# Fitting a minibinder to a basic site on a Brevundimonas DUF6950 protein

A surface rich in arginine and lysine poses a problem of placement. Its long, positively charged side chains can pair with carboxylates, but they are flexible, and water competes for every charged group. The site on this DUF6950 domain-containing protein from Brevundimonas was such a surface, spread over helices and loops.

The target sequence was: MARETIRREAAVRACMARFNGKELRYGVADCVRLVGHSMHKLGVGAPLLKGVRYRSELGAAKALKGLGFADLAEAVDALGFVRIGAAMAWPGDIIAGPSREDGPFRLALSVAHEYGAVRTLAFGPTPDGRVICGVGKPDLSHPDVIAWRVAHG

The 65-residue starting binder was: SEIVSQLSKEDQEFYNDFVEQLSEDSPLGLRLFENQMDAATTPEEGSAVIDDFLDNSFDYEDLDQ

In silico complex, binder last:
């Protein structure tokens, strides 16, 4: 088993341990914190909204604009990760897709659960109306999908 | 922690949300977080402890293995 595969599967497992099954709480348990934990466990990158506290989606959007970014994709680009085709994703890589709600964010971030991002770990709606972090099958054919290799430059 | 009441209102509300999440996720992580908050002697130090845990500098999910 390749050393990199072991590291990436461990990073996904850590993200699962911290976030899987947790209800969305902006600023504490949300897509920004989720992808931040993947980067932390892979030993690369930096927190996207470092040093900024927010407790709502609007607050997160204001924080993003205050740091000079137009959207979450621009913030991820600024960390220096290379954009890749989503089918090339490795476990732990960052995936952006269309936001699940009407709001200030066009994109929502997730973590590739396995190679090719066949499944992703993401905050998503449930039948009872709550938003819960879980493993699901993304629509990788959606034109707004972006993926990044989470790795040292 | 005595310094929690000295934090901004925003930081106090954030602290409460974070403590609730930790209490569900990692009792040992919560204990360590509160120990570090108790060691903080200024609001600035307390705010830095919160930032460290939020920015994933601390891997509390590993404590309950």
């Amino acid at each position: 088993m390749a050393r990199e595969t072991i590291r990436r599967e461990a990073a996904v497992r850590a993200c699962m341990a911290r976030f899987n099954g947790k209800e969305l709480r902006y600023g504490v348990a949300d897509c920004v914190r989720l992808v931040g934990h993947s980067m932390h466990k892979l030993g690369v990158g930096a927190p996207l909204l470092k040093g900024v506290r927010y407790r709502s989606e609007l607050g997160a959007a204001k924080a993003l604009k205050g740091l000079g970014f137009a959207d979450l994709a621009e913030a991820v680009d600024a960390l220096g990760f290379v954009r890749i085709g989503a089918a090339m994703a490795w476990p732990g890589d960052i995936i952006a897709g269309p936001s699940r709600e009407d709001g200030p964010f066009r994109l929502a971030l997730s973590v590739a659960h396995e190679y090719g991002a066949v499944r992703t770990l993401a905050f998503g709606p449930t039948p009872d109306g709550r938003v819960i972090c879980g493993v699901g099958k993304p629509d990788l054919s959606h034109p707004d999908v972006i993926a990044w290799r989470v790795a040292h430059g | 922690s005595e310094i929690v009441s000295q934090l901004s209102k925003e930081d106090q509300e954030f602290y409460n949300d974070f403590v609730e999440q930790l209490s569900e996720d990692s009792p040992l992580g919560l204990r360590l977080f509160e120990n570090q908050m108790d060691a903080a002697t200024t609001p600035e130090e307390g705010s830095a402890v919160i930032d460290d845990f939020l920015d994933n500098s601390f891997d509390y999910e590993d404590l309950d293995q």

The binder met the target through its second and fourth helices. Each candidate carried one swap in the binder and was compared with the best design so far. All structures and binding outcomes here came from computer prediction, not from measurement.

## Leucine 28 to arginine

The first candidate changed leucine 28 to arginine in the binder's third helix, where leucine made no steady target contact. Predicted binding improved, and the swap was kept. Arg28 made no steady contact either. Elsewhere, binder Asp55 gained a hydrogen bond to the backbone of target Gly51, while binder Phe58 lost one to target Arg18, so any benefit was probably indirect.

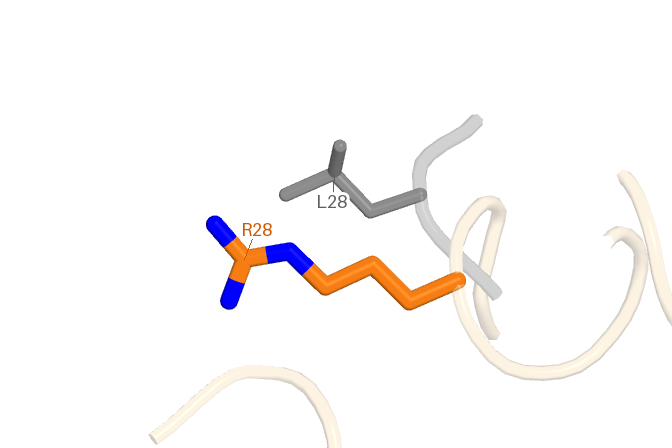
Leucine 28 to arginine, with the old side chain gray and the new one orange; target residues, blue in these close-ups, are too distant to appear. The close-ups each come from a single predicted structure, whose polar contacts are dashed; only those that persist from model to model count as bonds in the text.

## Aspartate 25 to histidine

Binder Asp25, in the second helix, formed a salt bridge with target Lys22. Changing it to histidine was predicted to make the binder stick less tightly, and Asp25 stayed. Histidine lay against target Arg18 and hydrogen-bonded to the backbone of Ala17, which apparently did not make up for the lost charge pair.

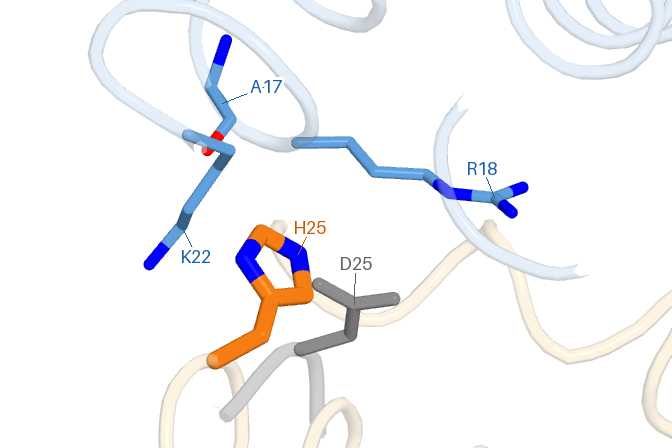
Aspartate 25 to histidine, with target Ala17, Arg18 and Lys22.

## Tyrosine 60 to tryptophan

Tyr60, in the binder's fourth helix, rested against target Arg18. According to the model, changing it to tryptophan likely had little effect on binding, so tyrosine remained. The larger ring touched the same arginine, suggesting that either aromatic group served.

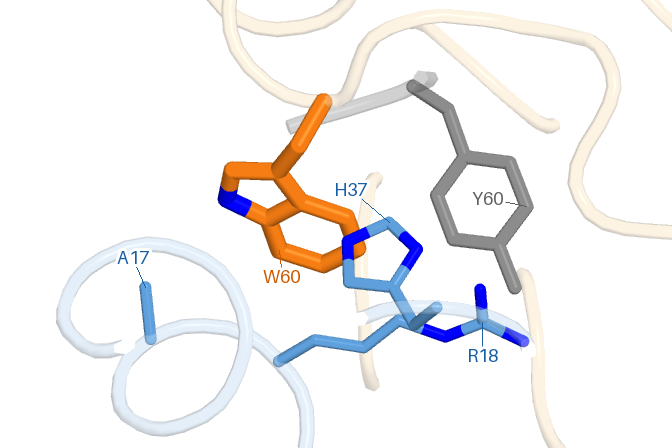
Tyrosine 60 to tryptophan, with the old binder laid onto the new pose and target Ala17, Arg18 and His37 shown.

## Leucine 32 to methionine

The next swap, leucine 32 to methionine, altered another third-helix residue without a steady target contact. The predicted verdict on binding was favorable, and Met32 was carried forward. It formed no lasting contact of its own, leaving the gain unexplained.

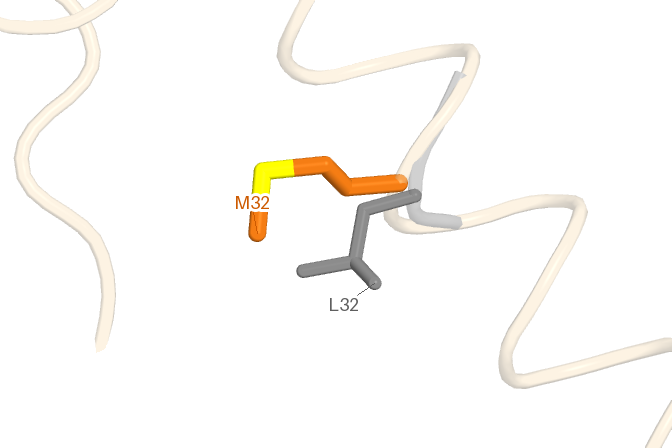
Leucine 32 to methionine, with no target residue near enough to draw.

## Aspartate 25 to histidine, alongside Met32

Binder Asp25 still paired with target Lys22 when histidine was tried again. Predicted binding deteriorated sharply, and the candidate was dropped. The model could not place it reliably on the target, consistent with a need for negative charge here.

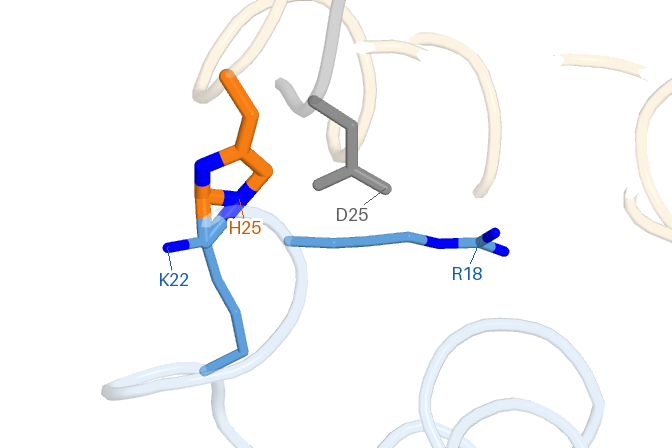
Aspartate 25 to histidine, with target Arg18 and Lys22.

## Aspartate 51 to glutamate

Asp51, in the binder's fourth helix, formed a salt bridge with target Arg53. Changing it to glutamate was predicted to loosen the binder's hold greatly, and the swap was rejected. No trustworthy arrangement of the complex emerged. Since glutamate kept the charge, its extra methylene may have misplaced the carboxylate.

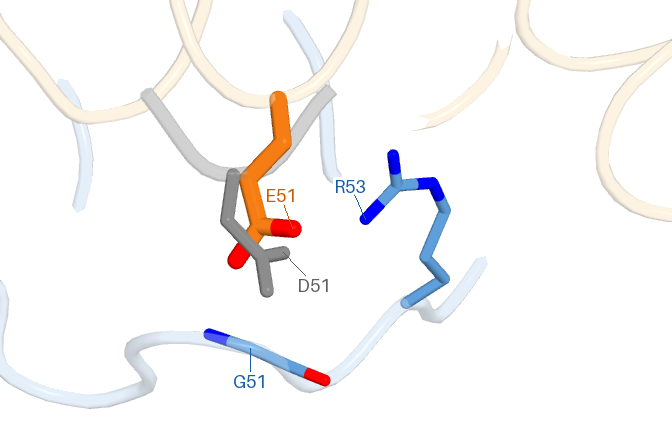
Aspartate 51 to glutamate, with target Gly51 and Arg53.

## Glutamine 21 to tryptophan

Gln21, in the binder's second helix, lay against target Val28 and Ala29. The model indicated that changing it to tryptophan likely diminished binding, so glutamine stayed. Tryptophan touched the same residues, but binder Glu13 lost a backbone hydrogen bond with target Arg55. The nonpolar ring may have suited the polar surroundings poorly.

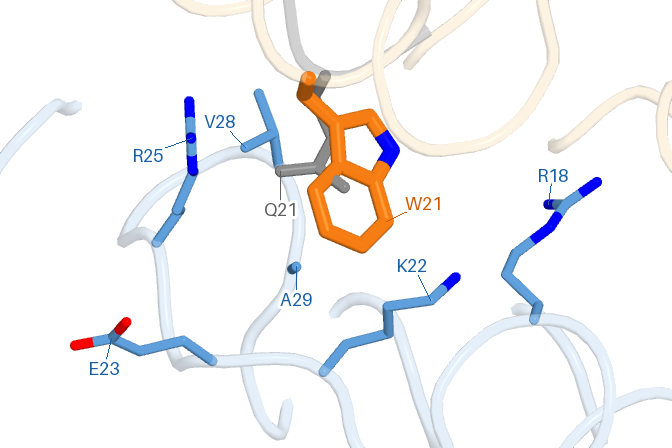
Glutamine 21 to tryptophan, with target Val28, Ala29 and neighbors including Lys22 and Arg25.

## Aspartate 51 to serine

Changing aspartate 51 to serine altered the binder residue paired with target Arg53. The computed verdict was strongly unfavorable, and Asp51 was retained. The binding geometry became uncertain. Serine lacked the charge and glutamate had been longer, so the position seemed to need both aspartate's charge and its reach.

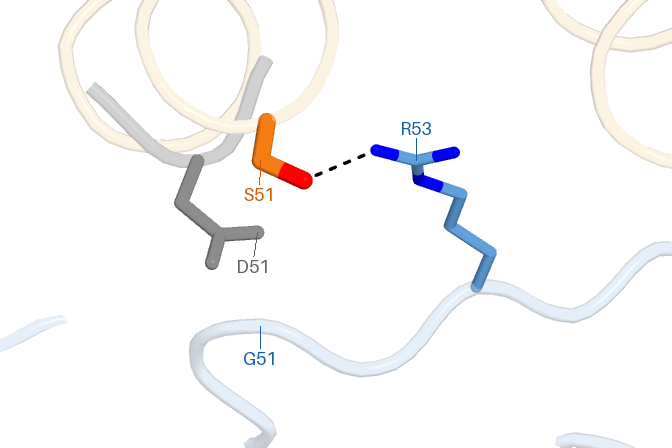
Aspartate 51 to serine, with target Gly51 and Arg53.

## Glutamate 20 to proline

Glu20, in the binder's second helix, lay along target Arg25 and formed a salt bridge with it. After the swap to proline, predicted binding deteriorated severely, and the candidate was discarded. No dependable pose was found. Proline both removes the charge and disrupts helical hydrogen bonding, and either could have been responsible.

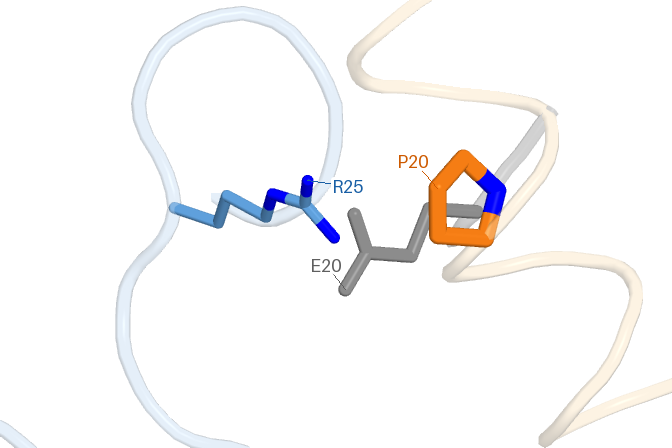
Glutamate 20 to proline, with the variant laid onto the earlier design's pose beside target Arg25.

## Glutamine 21 to methionine

This candidate changed glutamine 21 to methionine, at the binder's contact with target Val28 and Ala29. It was predicted to stick far less tightly and was set aside. The model settled on no convincing pose. Methionine is close to glutamine in size, so this result and tryptophan's pointed to the polar amide mattering more than bulk.

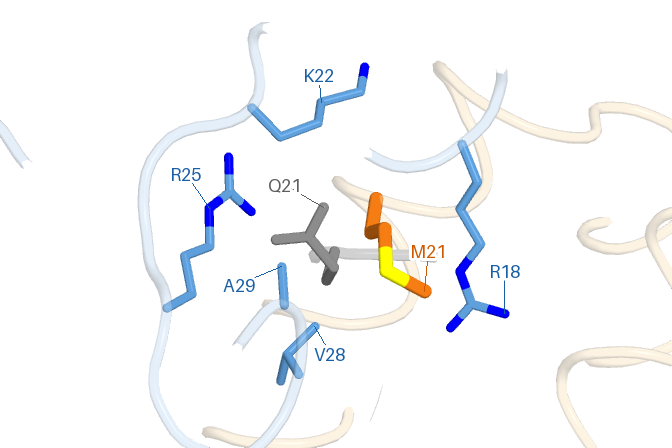
Glutamine 21 to methionine, with target Arg18, Lys22, Arg25, Val28 and Ala29.

## Aspartate 59 to glutamine

Asp59, in the binder's fourth helix, hydrogen-bonded to target His40 and formed a salt bridge with Lys41. By the model's account, changing it to glutamine likely enhanced binding, and this became the best design so far.

Gln59 simply rested against His40. Binder Glu61 also lost its salt bridge to Lys41, and Tyr60 left target Arg18. However, binder Asp25 now paired with Arg18, and Glu24 with target Lys22. Giving up charge pairs at one end may have allowed better ones along the second helix.

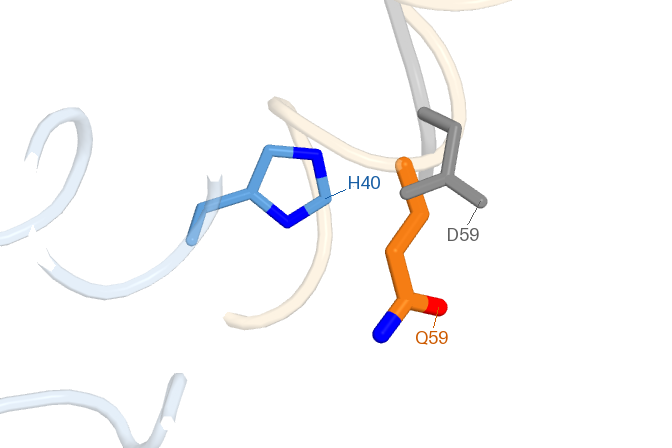
Aspartate 59 to glutamine, with the old binder laid onto the new pose beside target His40.

## Aspartate 25 to histidine, alongside Gln59

Binder Asp25 now bridged target Arg18 and Lys22. For the swap to histidine, the predicted verdict was heavily unfavorable, and aspartate stayed. No reliable complex was obtained, plausibly because a largely neutral ring could not balance these positive neighbors.

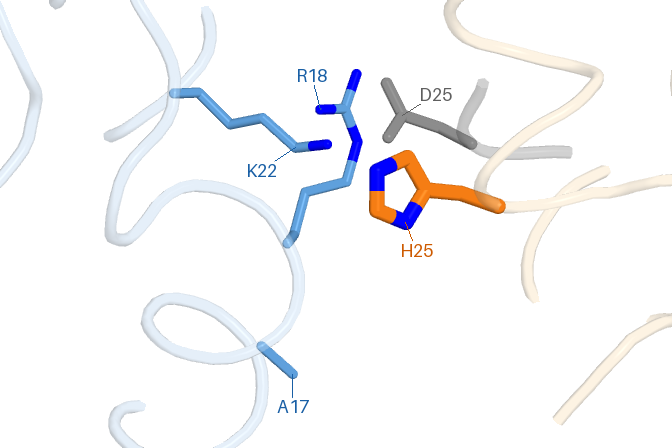
Aspartate 25 to histidine, with target Ala17, Arg18 and Lys22.

## Serine 57 to glutamine

Ser57, in the binder's fourth helix, hydrogen-bonded to target Arg33. Predicted binding improved when it became glutamine, and the swap was adopted. Gln57 kept that bond, while binder Asp55 lost touch with target Pro47. The contacts did not explain the gain, though glutamine's longer reach or greater helix propensity may have helped.

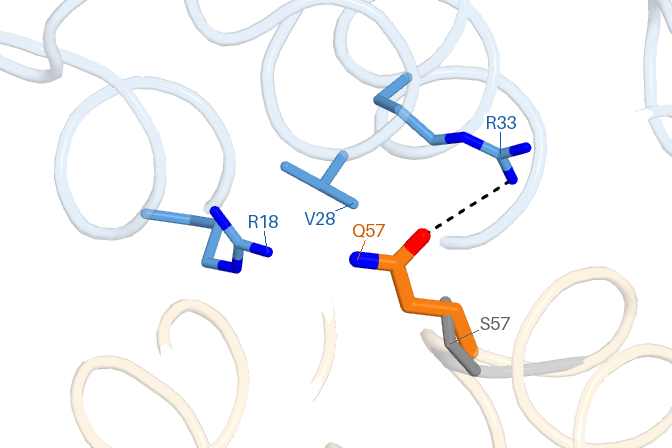
Serine 57 to glutamine, with target Arg18, Val28 and Arg33.

## Glutamine 59 to aspartate

Changing glutamine 59 to aspartate returned the original residue to the binder position resting on target His40. The candidate was predicted to hold on much less tightly, so Gln59 remained. Aspartate recovered its bonds to His40 and target Lys41, but binder Asp25 lost target Arg18. This mirrored the earlier trade and suggested that the Arg18 pairing was worth more.

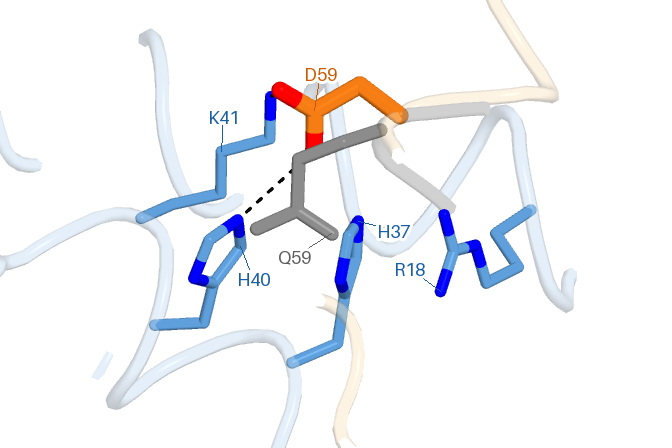
Glutamine 59 to aspartate, with the old binder laid onto the new pose and target Arg18, His37, His40 and Lys41 shown.

## Aspartate 25 to histidine, alongside Gln57

Histidine again replaced binder Asp25, the partner of target Arg18 and Lys22. The model suggested that this greatly diminished binding, and it was not kept. His25 touched both residues and hydrogen-bonded to Lys22, but formed no salt bridge, and binder Asp55 lost its pairing with target Lys50. Contact evidently could not substitute for charge.

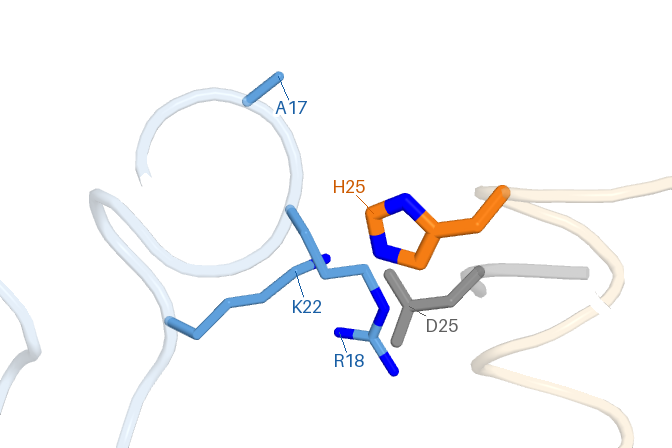
Aspartate 25 to histidine, with target Ala17, Arg18 and Lys22.

## Phenylalanine 18 to methionine

Phe18, in the binder's second helix, pressed against target Val28. The computed verdict on changing it to methionine was very unfavorable, and phenylalanine stayed. Met18 still reached Val28, but binder Leu54 shifted its packing from target Arg33 to Arg53, and binder Asp55 lost its salt bridge to target Lys50. The rigid ring may have helped hold the helices in position.

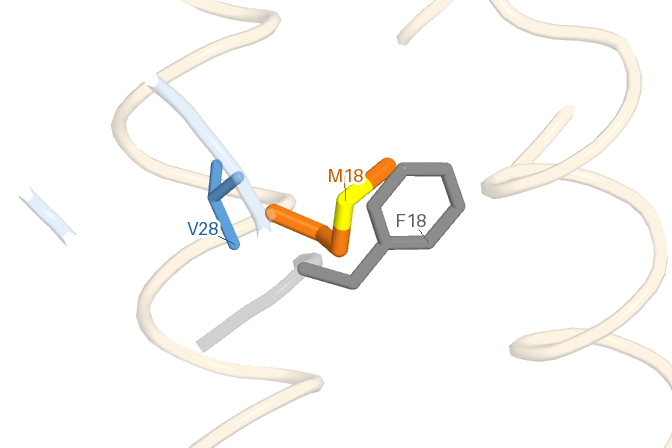
Phenylalanine 18 to methionine, with target Val28.

## Glutamine 57 to lysine

Binder Gln57 hydrogen-bonded to target Arg33. With lysine in its place, predicted binding deteriorated markedly, and the swap was rejected. Lys57 made no steady contact, and binder Leu54 lost its backbone hydrogen bond to Arg33. Unlike serine or glutamine, lysine cannot accept a side-chain hydrogen bond, and the arginine probably repelled it.

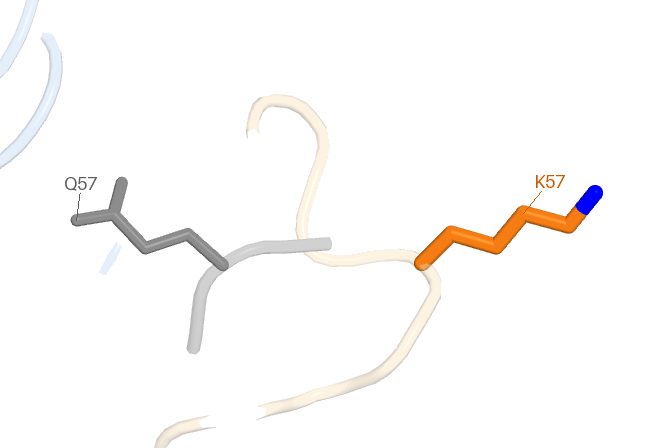
Glutamine 57 to lysine, with the old binder laid onto the new pose and no target residue near enough to draw.

## Aspartate 17 to tyrosine

Asp17, in the binder's second helix, formed a salt bridge with target Arg55. Changing it to tyrosine was expected from the model to weaken binding greatly, so aspartate was retained. The binder's placement became unreliable, perhaps through lost charge, added bulk or both.

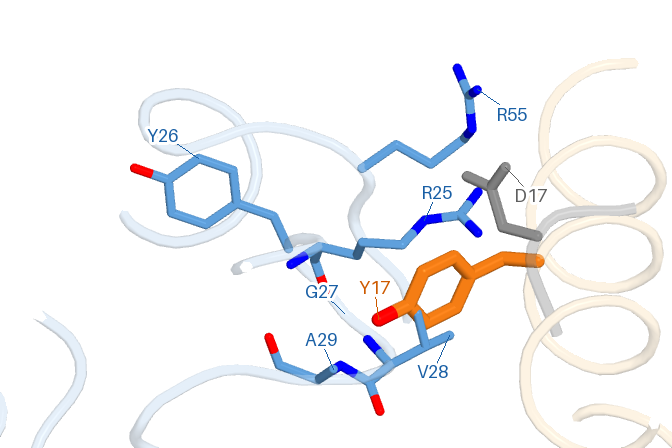
Aspartate 17 to tyrosine, with the variant laid onto the earlier design's pose beside target Arg25 through Ala29 and Arg55.

## Phenylalanine 58 to tyrosine

Phe58, in the binder's fourth helix, nestled among target Phe19, Arg33, Gly36, His37 and His40. The model indicated that changing it to tyrosine likely diminished binding severely, and the candidate was dropped. Tyr58 touched only the histidines, and binder Gln57 and Gln59 lost their target contacts. The pocket probably had no room for the hydroxyl group.

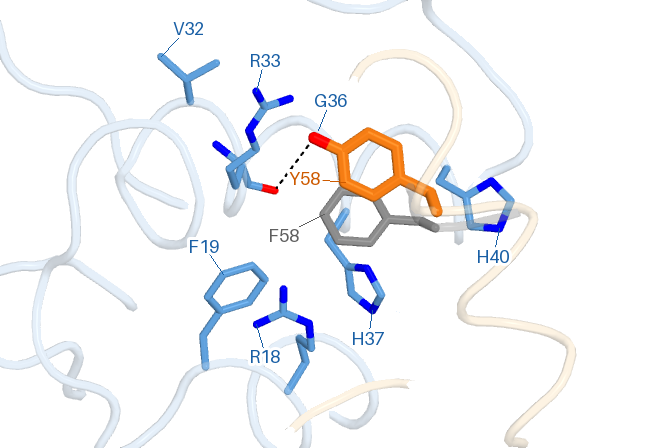
Phenylalanine 58 to tyrosine, with target Phe19, Arg33, Gly36, His37, His40 and nearby residues.

## What the predictions favored

The best design overall combined Arg28, Met32, Gln57 and Gln59. Its predicted binding was far better than that of the starting binder, and its interface was modelled with confidence.

Its sequence was: SEIVSQLSKEDQEFYNDFVEQLSEDSPRGLRMFENQMDAATTPEEGSAVIDDFLDNQFQYEDLDQ

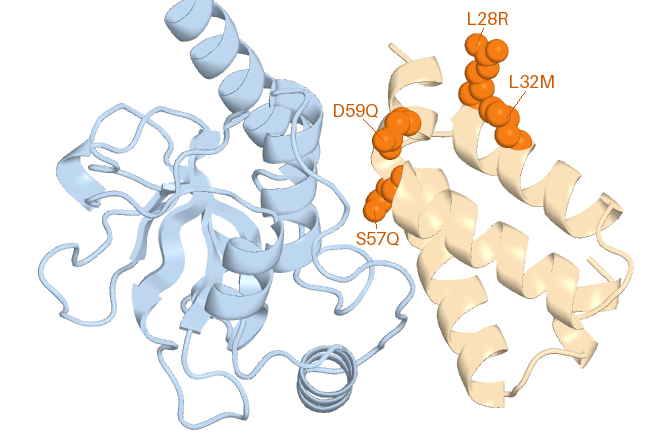
The final complex, with the target pale blue, the binder pale orange and side chains that differ from the start shown as orange spheres.

The predictions favored well-placed carboxylates on the binder: Asp25 between target Arg18 and Lys22, Asp51 at Arg53, Asp17 at Arg55 and Glu20 at Arg25. More negative charge was not always preferred, since neutral Gln59 did better than aspartate beside target His40.

Among the charges, the model favored unmodified phenyl rings, with binder Phe18 on target Val28 and Phe58 in the pocket by target Phe19. It also preferred polar amides, with binder Gln21 beside target Val28 and Gln57 bonding to target Arg33. Binder Arg28 and Met32 seemed to help indirectly, and position 60 tolerated tyrosine or tryptophan.

The changes to avoid, by these predictions, were removing the key carboxylates, lengthening Asp51, putting proline in the second helix, replacing Gln21 with a hydrophobic residue, facing target Arg33 with lysine, and giving up Phe18's ring or adding a hydroxyl to that of Phe58.